Client: The target is arsenate reductase (glutaredoxin) from Actinomycetota: MDPVTVFHNPRCSKSRGALELLRARGIEPVVVEYLKDPLDRAGLERILGATGVAPAALVRNDGRFRELGLDRADCATREQVVGVLLAHPELMERPVVFVGERAVIARPPEKVAELLD

The starting nanobody, numbered sequentially, is: QVQLVESGGGLVQAGGSLRLSCAASGFTSSIFFMYWYRQAPGKEREWVAAILAGFNRIEYADSVKGRFTISRDNAKNTVYLQMNSLKPEDTAVYYCYVQDSRSYWGQGTQVTVSA

Here is the predicted structure of the unmutated complex.
Amino acid sequence: MDPVTVFHNPRCSKSRGALELLRARGIEPVVVEYLKDPLDRAGLERILGATGVAPAALVRNDGRFRELGLDRADCATREQVVGVLLAHPELMERPVVFVGERAVIARPPEKVAELLD
Amino acid sequence: QVQLVESGGGLVQAGGSLRLSCAASGFTSSIFFMYWYRQAPGKEREWVAAILAGFNRIEYADSVKGRFTISRDNAKNTVYLQMNSLKPEDTAVYYCYVQDSRSYWGQGTQVTVSA
């Protein structure tokens, strides 16, 4: 019965997949399109804390990362990762799903089920 | 300990307004996730408005955008839901939900919107 919040990118298949799984279970989440209104430092830090992922795992290693001339060696610490994601919100790994204050990066989307049971 | 007391429900004609209150006591945390949910007869409980305080955001369900406003008075530890332009479809029991390190639900307050 805990509320569910999804940090969503509509262009991401895993992000759409997580919403589909929640809705198939009769759960309508709060959907935050973080690219329309990017997260601040406190929000990014909360995601790192709640997911418990190594900071580097929150930064995507994709073509956009390369286009920006970024180096994975500079995305290792919490402070480095928060700085990168403040400047380049599109690089945040998604979807991030909260159930209450517990969270996962739902890749694959089925990881959402870990928070529900 | 922590208590949530909802008030402000009632009977109103379509097009009218109501303001729901959720008075919260016993909280000491600086972090709140605060929601208003509703449950119509025979339907699943659904969220309508949320303050995601940890993310400095307010979100609304599509069905209430532009009509409902969620707000918070930290001095009074109270969460409000201003409901304008009410429709019969808004008839439901409205629940306050607050999360700190733990989850708390209110008892609910009935809102009935007559045609």

Consultant: All structures here are computed, as is every judgment that a change strengthens, weakens or preserves binding.

Client: The first trial makes I31S in CDR1 and D100N in CDR3. Ile31 grazes the target's Arg46, and Asp100 its Glu101. Does the variant lose affinity?

Consultant: Yes, predicted affinity falls, and the starting design remains the baseline. No reliable pose emerges, and such faint contacts don't explain the loss.

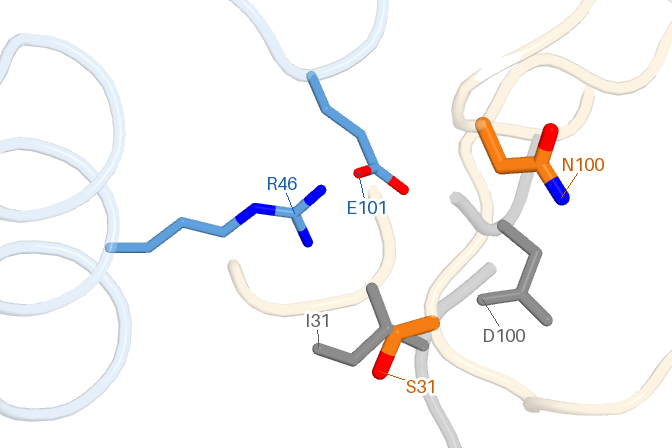
I31S and D100N near Arg46 and Glu101, with old side chains gray, new ones orange and target residues blue. The close-ups each come from a single predicted structure, whose polar contacts are dashed; the discussion ignores those that don't recur across predictions.

Client: Leu52 in CDR2 lightly brushes the target's Thr5, Val30 and Val32. Is binding lost with L52Q?

Consultant: Yes, predicted binding declines sharply, with no convincing pose. A polar amide probably suits this largely nonpolar strand surface poorly.

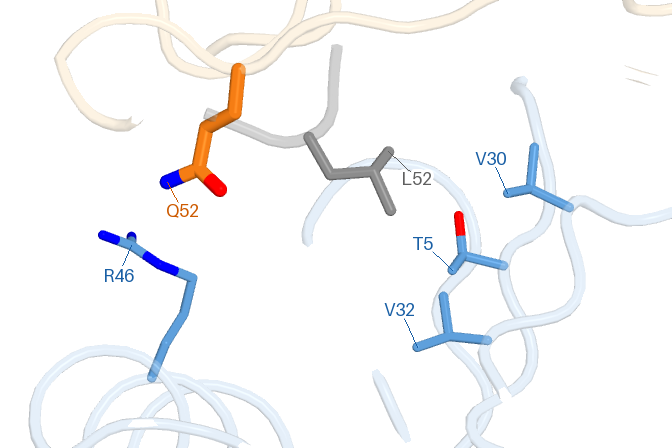
L52Q overlaid on the baseline pose, near target Thr5, Val30, Val32 and Arg46.

Client: Ala50 in CDR2 just reaches the target's Val30, and Asp100 its Glu101. Is the A50S, D100T variant worse than the baseline?

Consultant: Yes, it's predicted to be far worse, and its placement is uncertain. A hydroxyl beside valine may be unfavorable, but either replacement could be responsible.

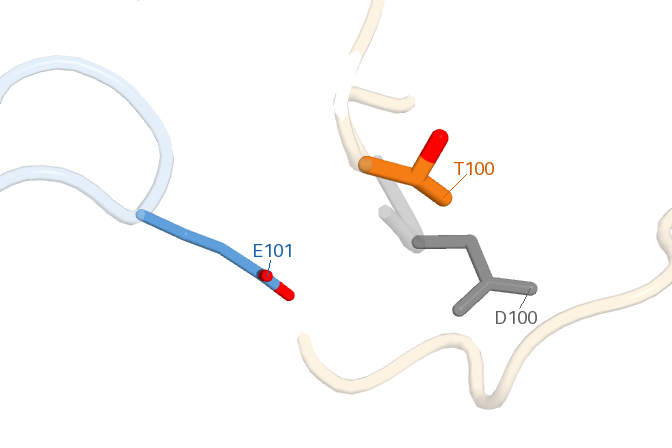
D100T overlaid on the baseline pose, near target Glu101.

Client: In CDR1, Phe33 skims the target's Arg46 and Gly100, while Tyr35 rests on its Pro3 and Val30 and hydrogen-bonds to Thr5. True or false: F33Y with Y35W would outperform the baseline.

Consultant: False, it's expected to underperform. Tyr33 gains a hydrogen bond to the target's Arg46, but Trp35 keeps only Pro3. The binder's Tyr37 also loses Pro3, and its Gln99 loses Glu101. The larger ring may disturb the fit.

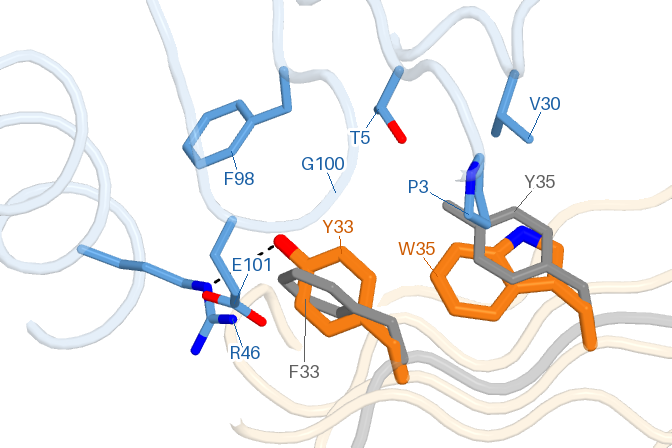
Y35W and F33Y with target Pro3, Thr5, Val30 and Arg46.

Client: Y35E replaces that same tyrosine, and F55L replaces a CDR2 ring nestled among the target's Phe7, Leu39, Gly43, Arg46, Ile47 and Phe98. What's your verdict on the pair: help, hindrance or neither?

Consultant: A large predicted hindrance, leaving no dependable pose. Glutamate brings charge to a nonpolar patch, and leucine may underfill the pocket, though their effects can't be separated.

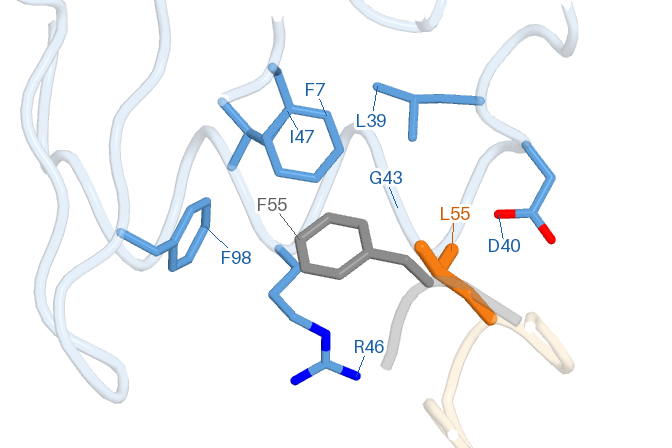
F55L overlaid on the baseline pose, among target Phe7, Leu39, Arg46, Ile47 and Phe98.

Client: Arg57 in CDR2 lies against the target's Val32 and Asp37, salt-bridges Asp37 and hydrogen-bonds to the backbone of Asp37 and Pro38. Ser103 in CDR3 hydrogen-bonds to its Asp2. Evaluate R57K with S103Y.

Consultant: Predicted affinity decreases. Lys57 keeps all of arginine's contacts, whereas Tyr103 leans on the target's Asp2 without the hydrogen bond. That lost bond is a plausible cause, though lysine isn't cleared.

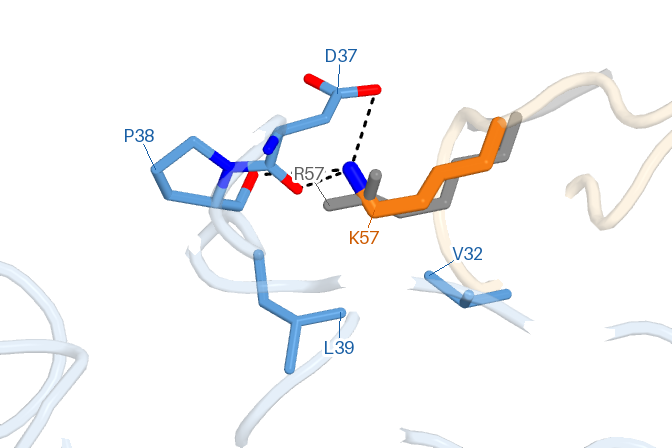
R57K with target Val32, Asp37, Pro38 and Leu39.

Client: Now F33Y comes alone, at the ring skimming the target's Arg46 and Gly100. Does this variant lose affinity?

Consultant: Yes, heavily in the prediction, with no trustworthy pose. The added hydroxyl may be hard to accommodate, although the contacts don't explain why the loss is milder alongside Y35W.

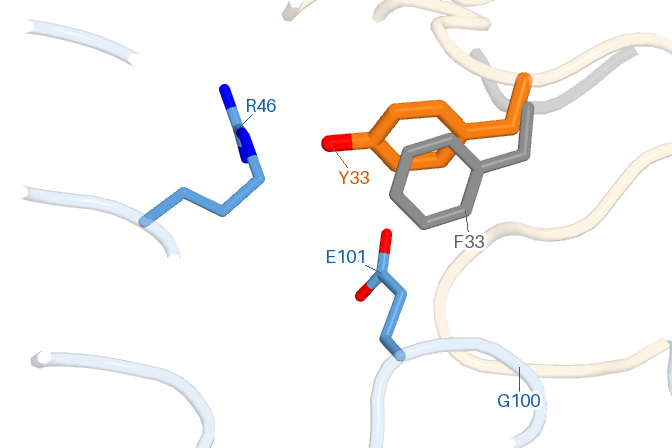
F33Y overlaid on the baseline pose, near target Arg46, Gly100 and Glu101.

Client: F33G removes that ring, and R57E replaces the arginine paired with the target's Asp37. Is binding lost?

Consultant: Yes, modelled binding drops steeply and the pose is unresolved. Glutamate would likely repel Asp37, and glycine could leave a gap or loosen CDR1. Either might suffice.

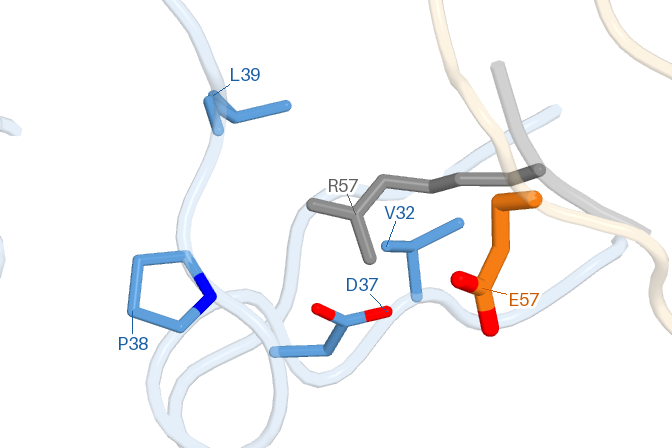
R57E overlaid on the baseline pose, near target Val32, Asp37 and Pro38.

Client: Y35F removes the hydroxyl from the tyrosine that bonds to the target's Thr5 and covers Pro3 and Val30. Is this variant worse than the baseline?

Consultant: No, it's predicted to be better, and becomes the baseline. Phe35 gives up the hydrogen bond but keeps both packing partners. The site seems to prefer a plain ring of this size, perhaps because the bond doesn't repay the cost of burying a hydroxyl.

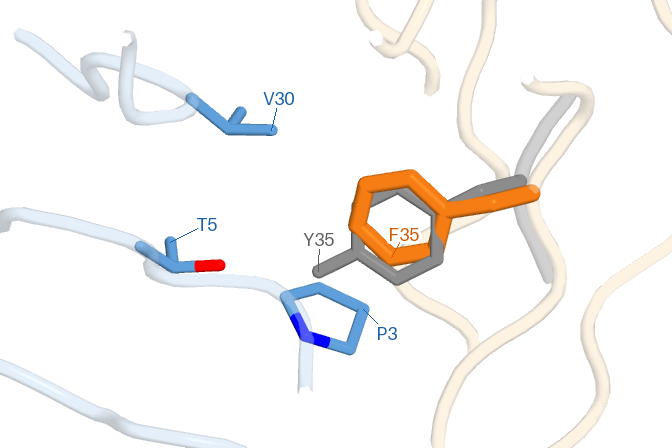
Y35F with target Pro3, Thr5 and Val30.

Client: In CDR3, Tyr97 sits against the target's Pro3, and Ser103 bonds to its Asp2. True or false: Y97P with S103T would outperform the baseline.

Consultant: True, according to the prediction, so both carry forward. Pro97 still meets the target's Pro3, and Thr103 keeps the hydrogen bond while packing against Asp2 and Pro3. Elsewhere, the binder's Ala50 settles onto Val30 and its Leu52 onto Thr5. Its Trp47 trades a backbone hydrogen bond with Glu28 for packing, and its Gln99 loses Glu101. The fit may be snugger, but neither replacement can take sole credit.

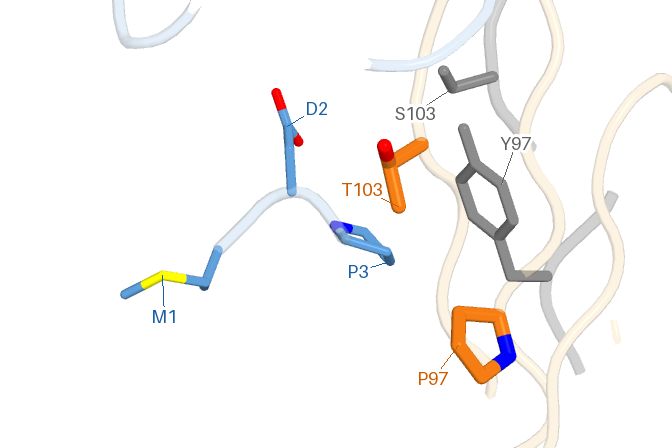
S103T and Y97P with target Met1, Asp2 and Pro3.

Client: Phe33 now touches the target's Phe98. Gln99 in CDR3 packs against its Pro3 and Gly100 and hydrogen-bonds to both backbones. What's your verdict on F33W with Q99F?

Consultant: A major predicted hindrance. Trp33 adds contact with the target's Thr5 and Gly100, including a backbone hydrogen bond, and the binder's Gly54 bonds to Arg46. But Phe99 loses both hydrogen bonds and Pro3, while the binder's Leu52 leaves Thr5 and its Trp105 leaves Pro3. Two bulkier side chains may pry those contacts apart.

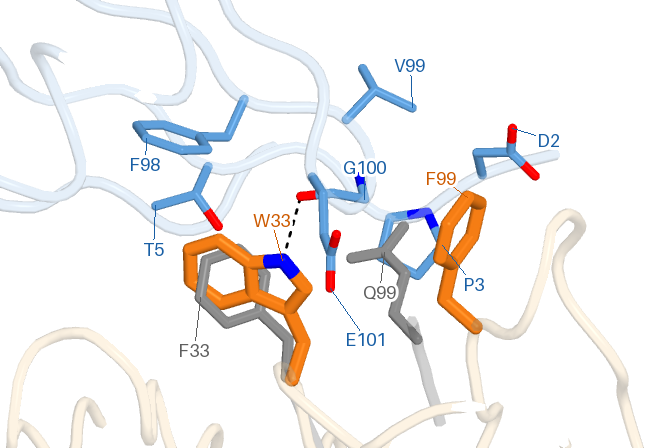
F33W and Q99F with target Pro3, Thr5, Phe98 and Gly100.

Client: The binder's Asp100 now shares a backbone-to-backbone hydrogen bond with the target's Glu101, which its Ser101 only brushes. Evaluate D100N with S101R.

Consultant: Predicted affinity increases, and both join the baseline. Asn100 keeps the backbone bond, and Arg101 remains at the fringe of the target's Glu101. The binder's Phe32 gains contact with that glutamate, and its Gly54 backbone bonds to Arg46. A more positive loop plausibly suits the acidic neighbor, even without a salt bridge. D100N also appears in the losing first trial, so its partner or the background evidently matters.

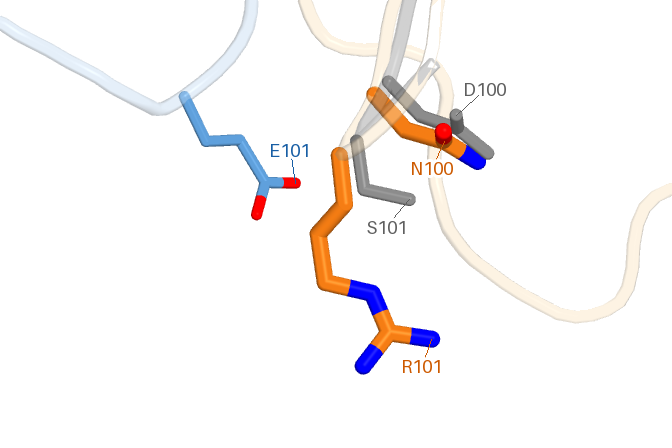
D100N and S101R beside target Glu101.

Client: Gly54 in CDR2 and Asn100 hydrogen-bond through their backbones to the target's Arg46 and Glu101, respectively. Does the G54I, N100G variant lose affinity?

Consultant: No, predicted affinity is preserved, and the baseline stands. Ile54 swaps the bond to Arg46 for packing, and the binder's Gly100 keeps its backbone bond, which needs no side chain. Its Arg101 gains a salt bridge to the target's Glu101, while its Phe32 loses Phe98. These changes may cancel out.

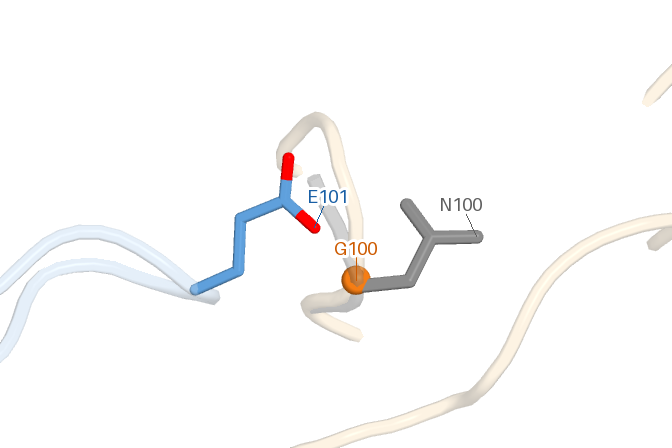
N100G beside target Glu101.

Client: Ser30 in CDR1 is only just within reach of the target's Glu101. Is binding lost with S30Y?

Consultant: No, it holds in the model, and the baseline is unchanged. Tyr30 merely grazes the target's Arg46, and the binder's Gly54 loses its bond there. Position 30 appears peripheral, and that bond dispensable.

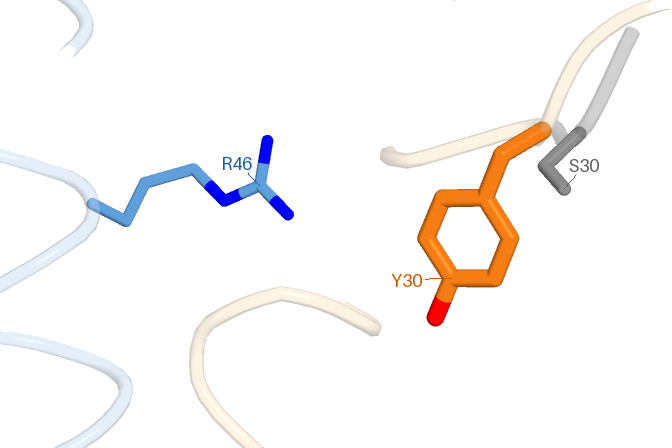
S30Y near target Arg46.

Client: The binder's Arg101 makes only glancing contact with the target's Glu101. Is the R101H variant worse than the baseline?

Consultant: No, they're predicted to be comparable, so arginine stays. Histidine makes equally faint contact. Since it is usually neutral, a full positive charge here seems unnecessary.

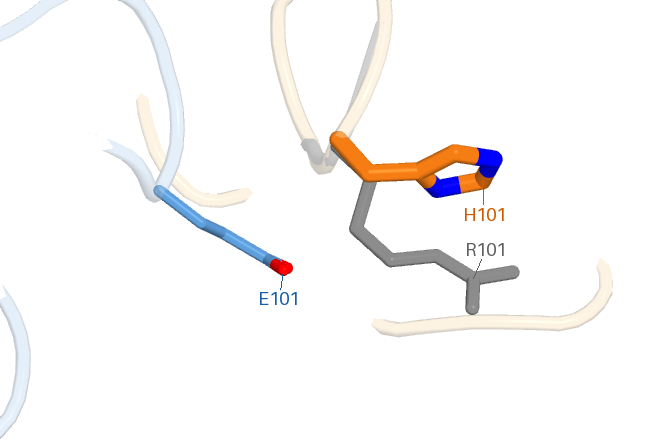
R101H near target Glu101.

Client: Phe33 lies on the target's Phe98 and Gly100, and Phe55 fills the pocket between its Phe7, Leu39, Gly43, Arg46, Ile47 and Phe98. True or false: F33T with F55S would outperform the baseline.

Consultant: False, it's expected to underperform badly, with no credible pose. Small polar side chains probably can't replace the surface these rings bury, though the trial doesn't apportion the loss.

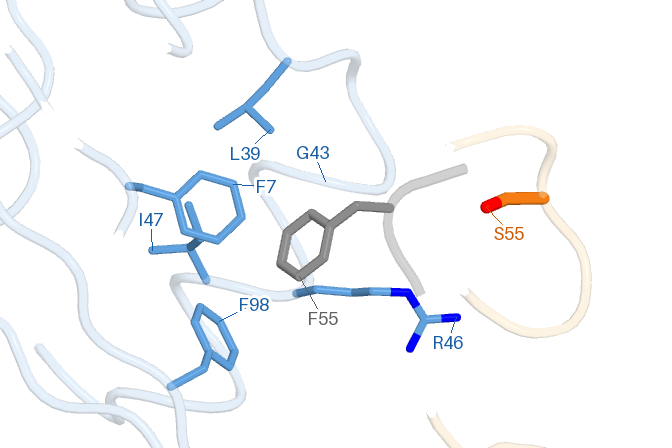
F55S overlaid on the baseline pose, among target Phe7, Leu39, Arg46, Ile47 and Phe98.

Client: Phe32 in CDR1 spans the target's Arg46, Phe98, Gly100 and Glu101, and Pro97 touches its Pro3. What's your verdict on F32P with P97Y?

Consultant: A predicted hindrance, so neither is kept. Pro32 has no stable contact. Tyr97 reaches the target's Met1 as well as Pro3, but the binder's Thr103 stops packing on Asp2, its Trp105 loses a backbone bond to Met1, and its Gly54 loses Arg46. The missing ring, crowding at the target's N-terminus, or both could be responsible.

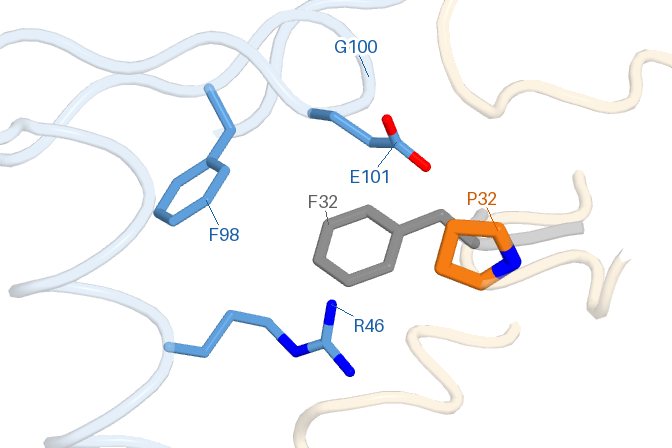
F32P with target Arg46, Phe98, Gly100 and Glu101.

Client: Which design is best overall?

Consultant: The one carrying Y35F, Y97P, D100N, S101R and S103T, predicted to bind far better than the start, with a confidently modelled interface: QVQLVESGGGLVQAGGSLRLSCAASGFTSSIFFMFWYRQAPGKEREWVAAILAGFNRIEYADSVKGRFTISRDNAKNTVYLQMNSLKPEDTAVYYCPVQNRRTYWGQGTQVTVSA

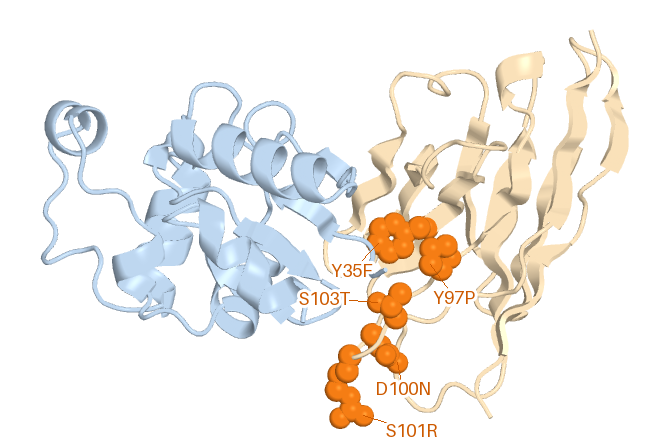
The final complex, with the target pale blue, the binder pale orange and side chains that differ from the start as orange spheres.

Client: What does this target want from a binder?

Consultant: The predictions favor plain aromatic rings: Phe55 in the pocket by the target's Phe7, Leu39 and Ile47, Phe32 and Phe33 over its Phe98 and Gly100, and Phe35 on its Pro3 and Val30. They also favor nonpolar Ala50, Leu52 and Trp47 along the target's strand surface, and positive Arg57 facing its Asp37.

At the target's N-terminus, they favor compact Pro97 and Thr103 together, with Thr103 bonding to Asp2, Gln99 bonding to the target's backbone and Trp105 against Met1. Near its Glu101, a CDR3 without the acidic Asp100 fares well. Binder positions 30, 54, 100 and 101 show some latitude.

They disfavor a hydroxyl on the ring at binder position 33 or 35, and glutamine at 52. With less certainty, since those replacements come in pairs, they disfavor shrinking the key rings, adding bulk at 33, 35, 99 or 103, and placing acids at 35 or 57. An extra hydrogen bond or salt bridge alone is no guarantee of better predicted binding.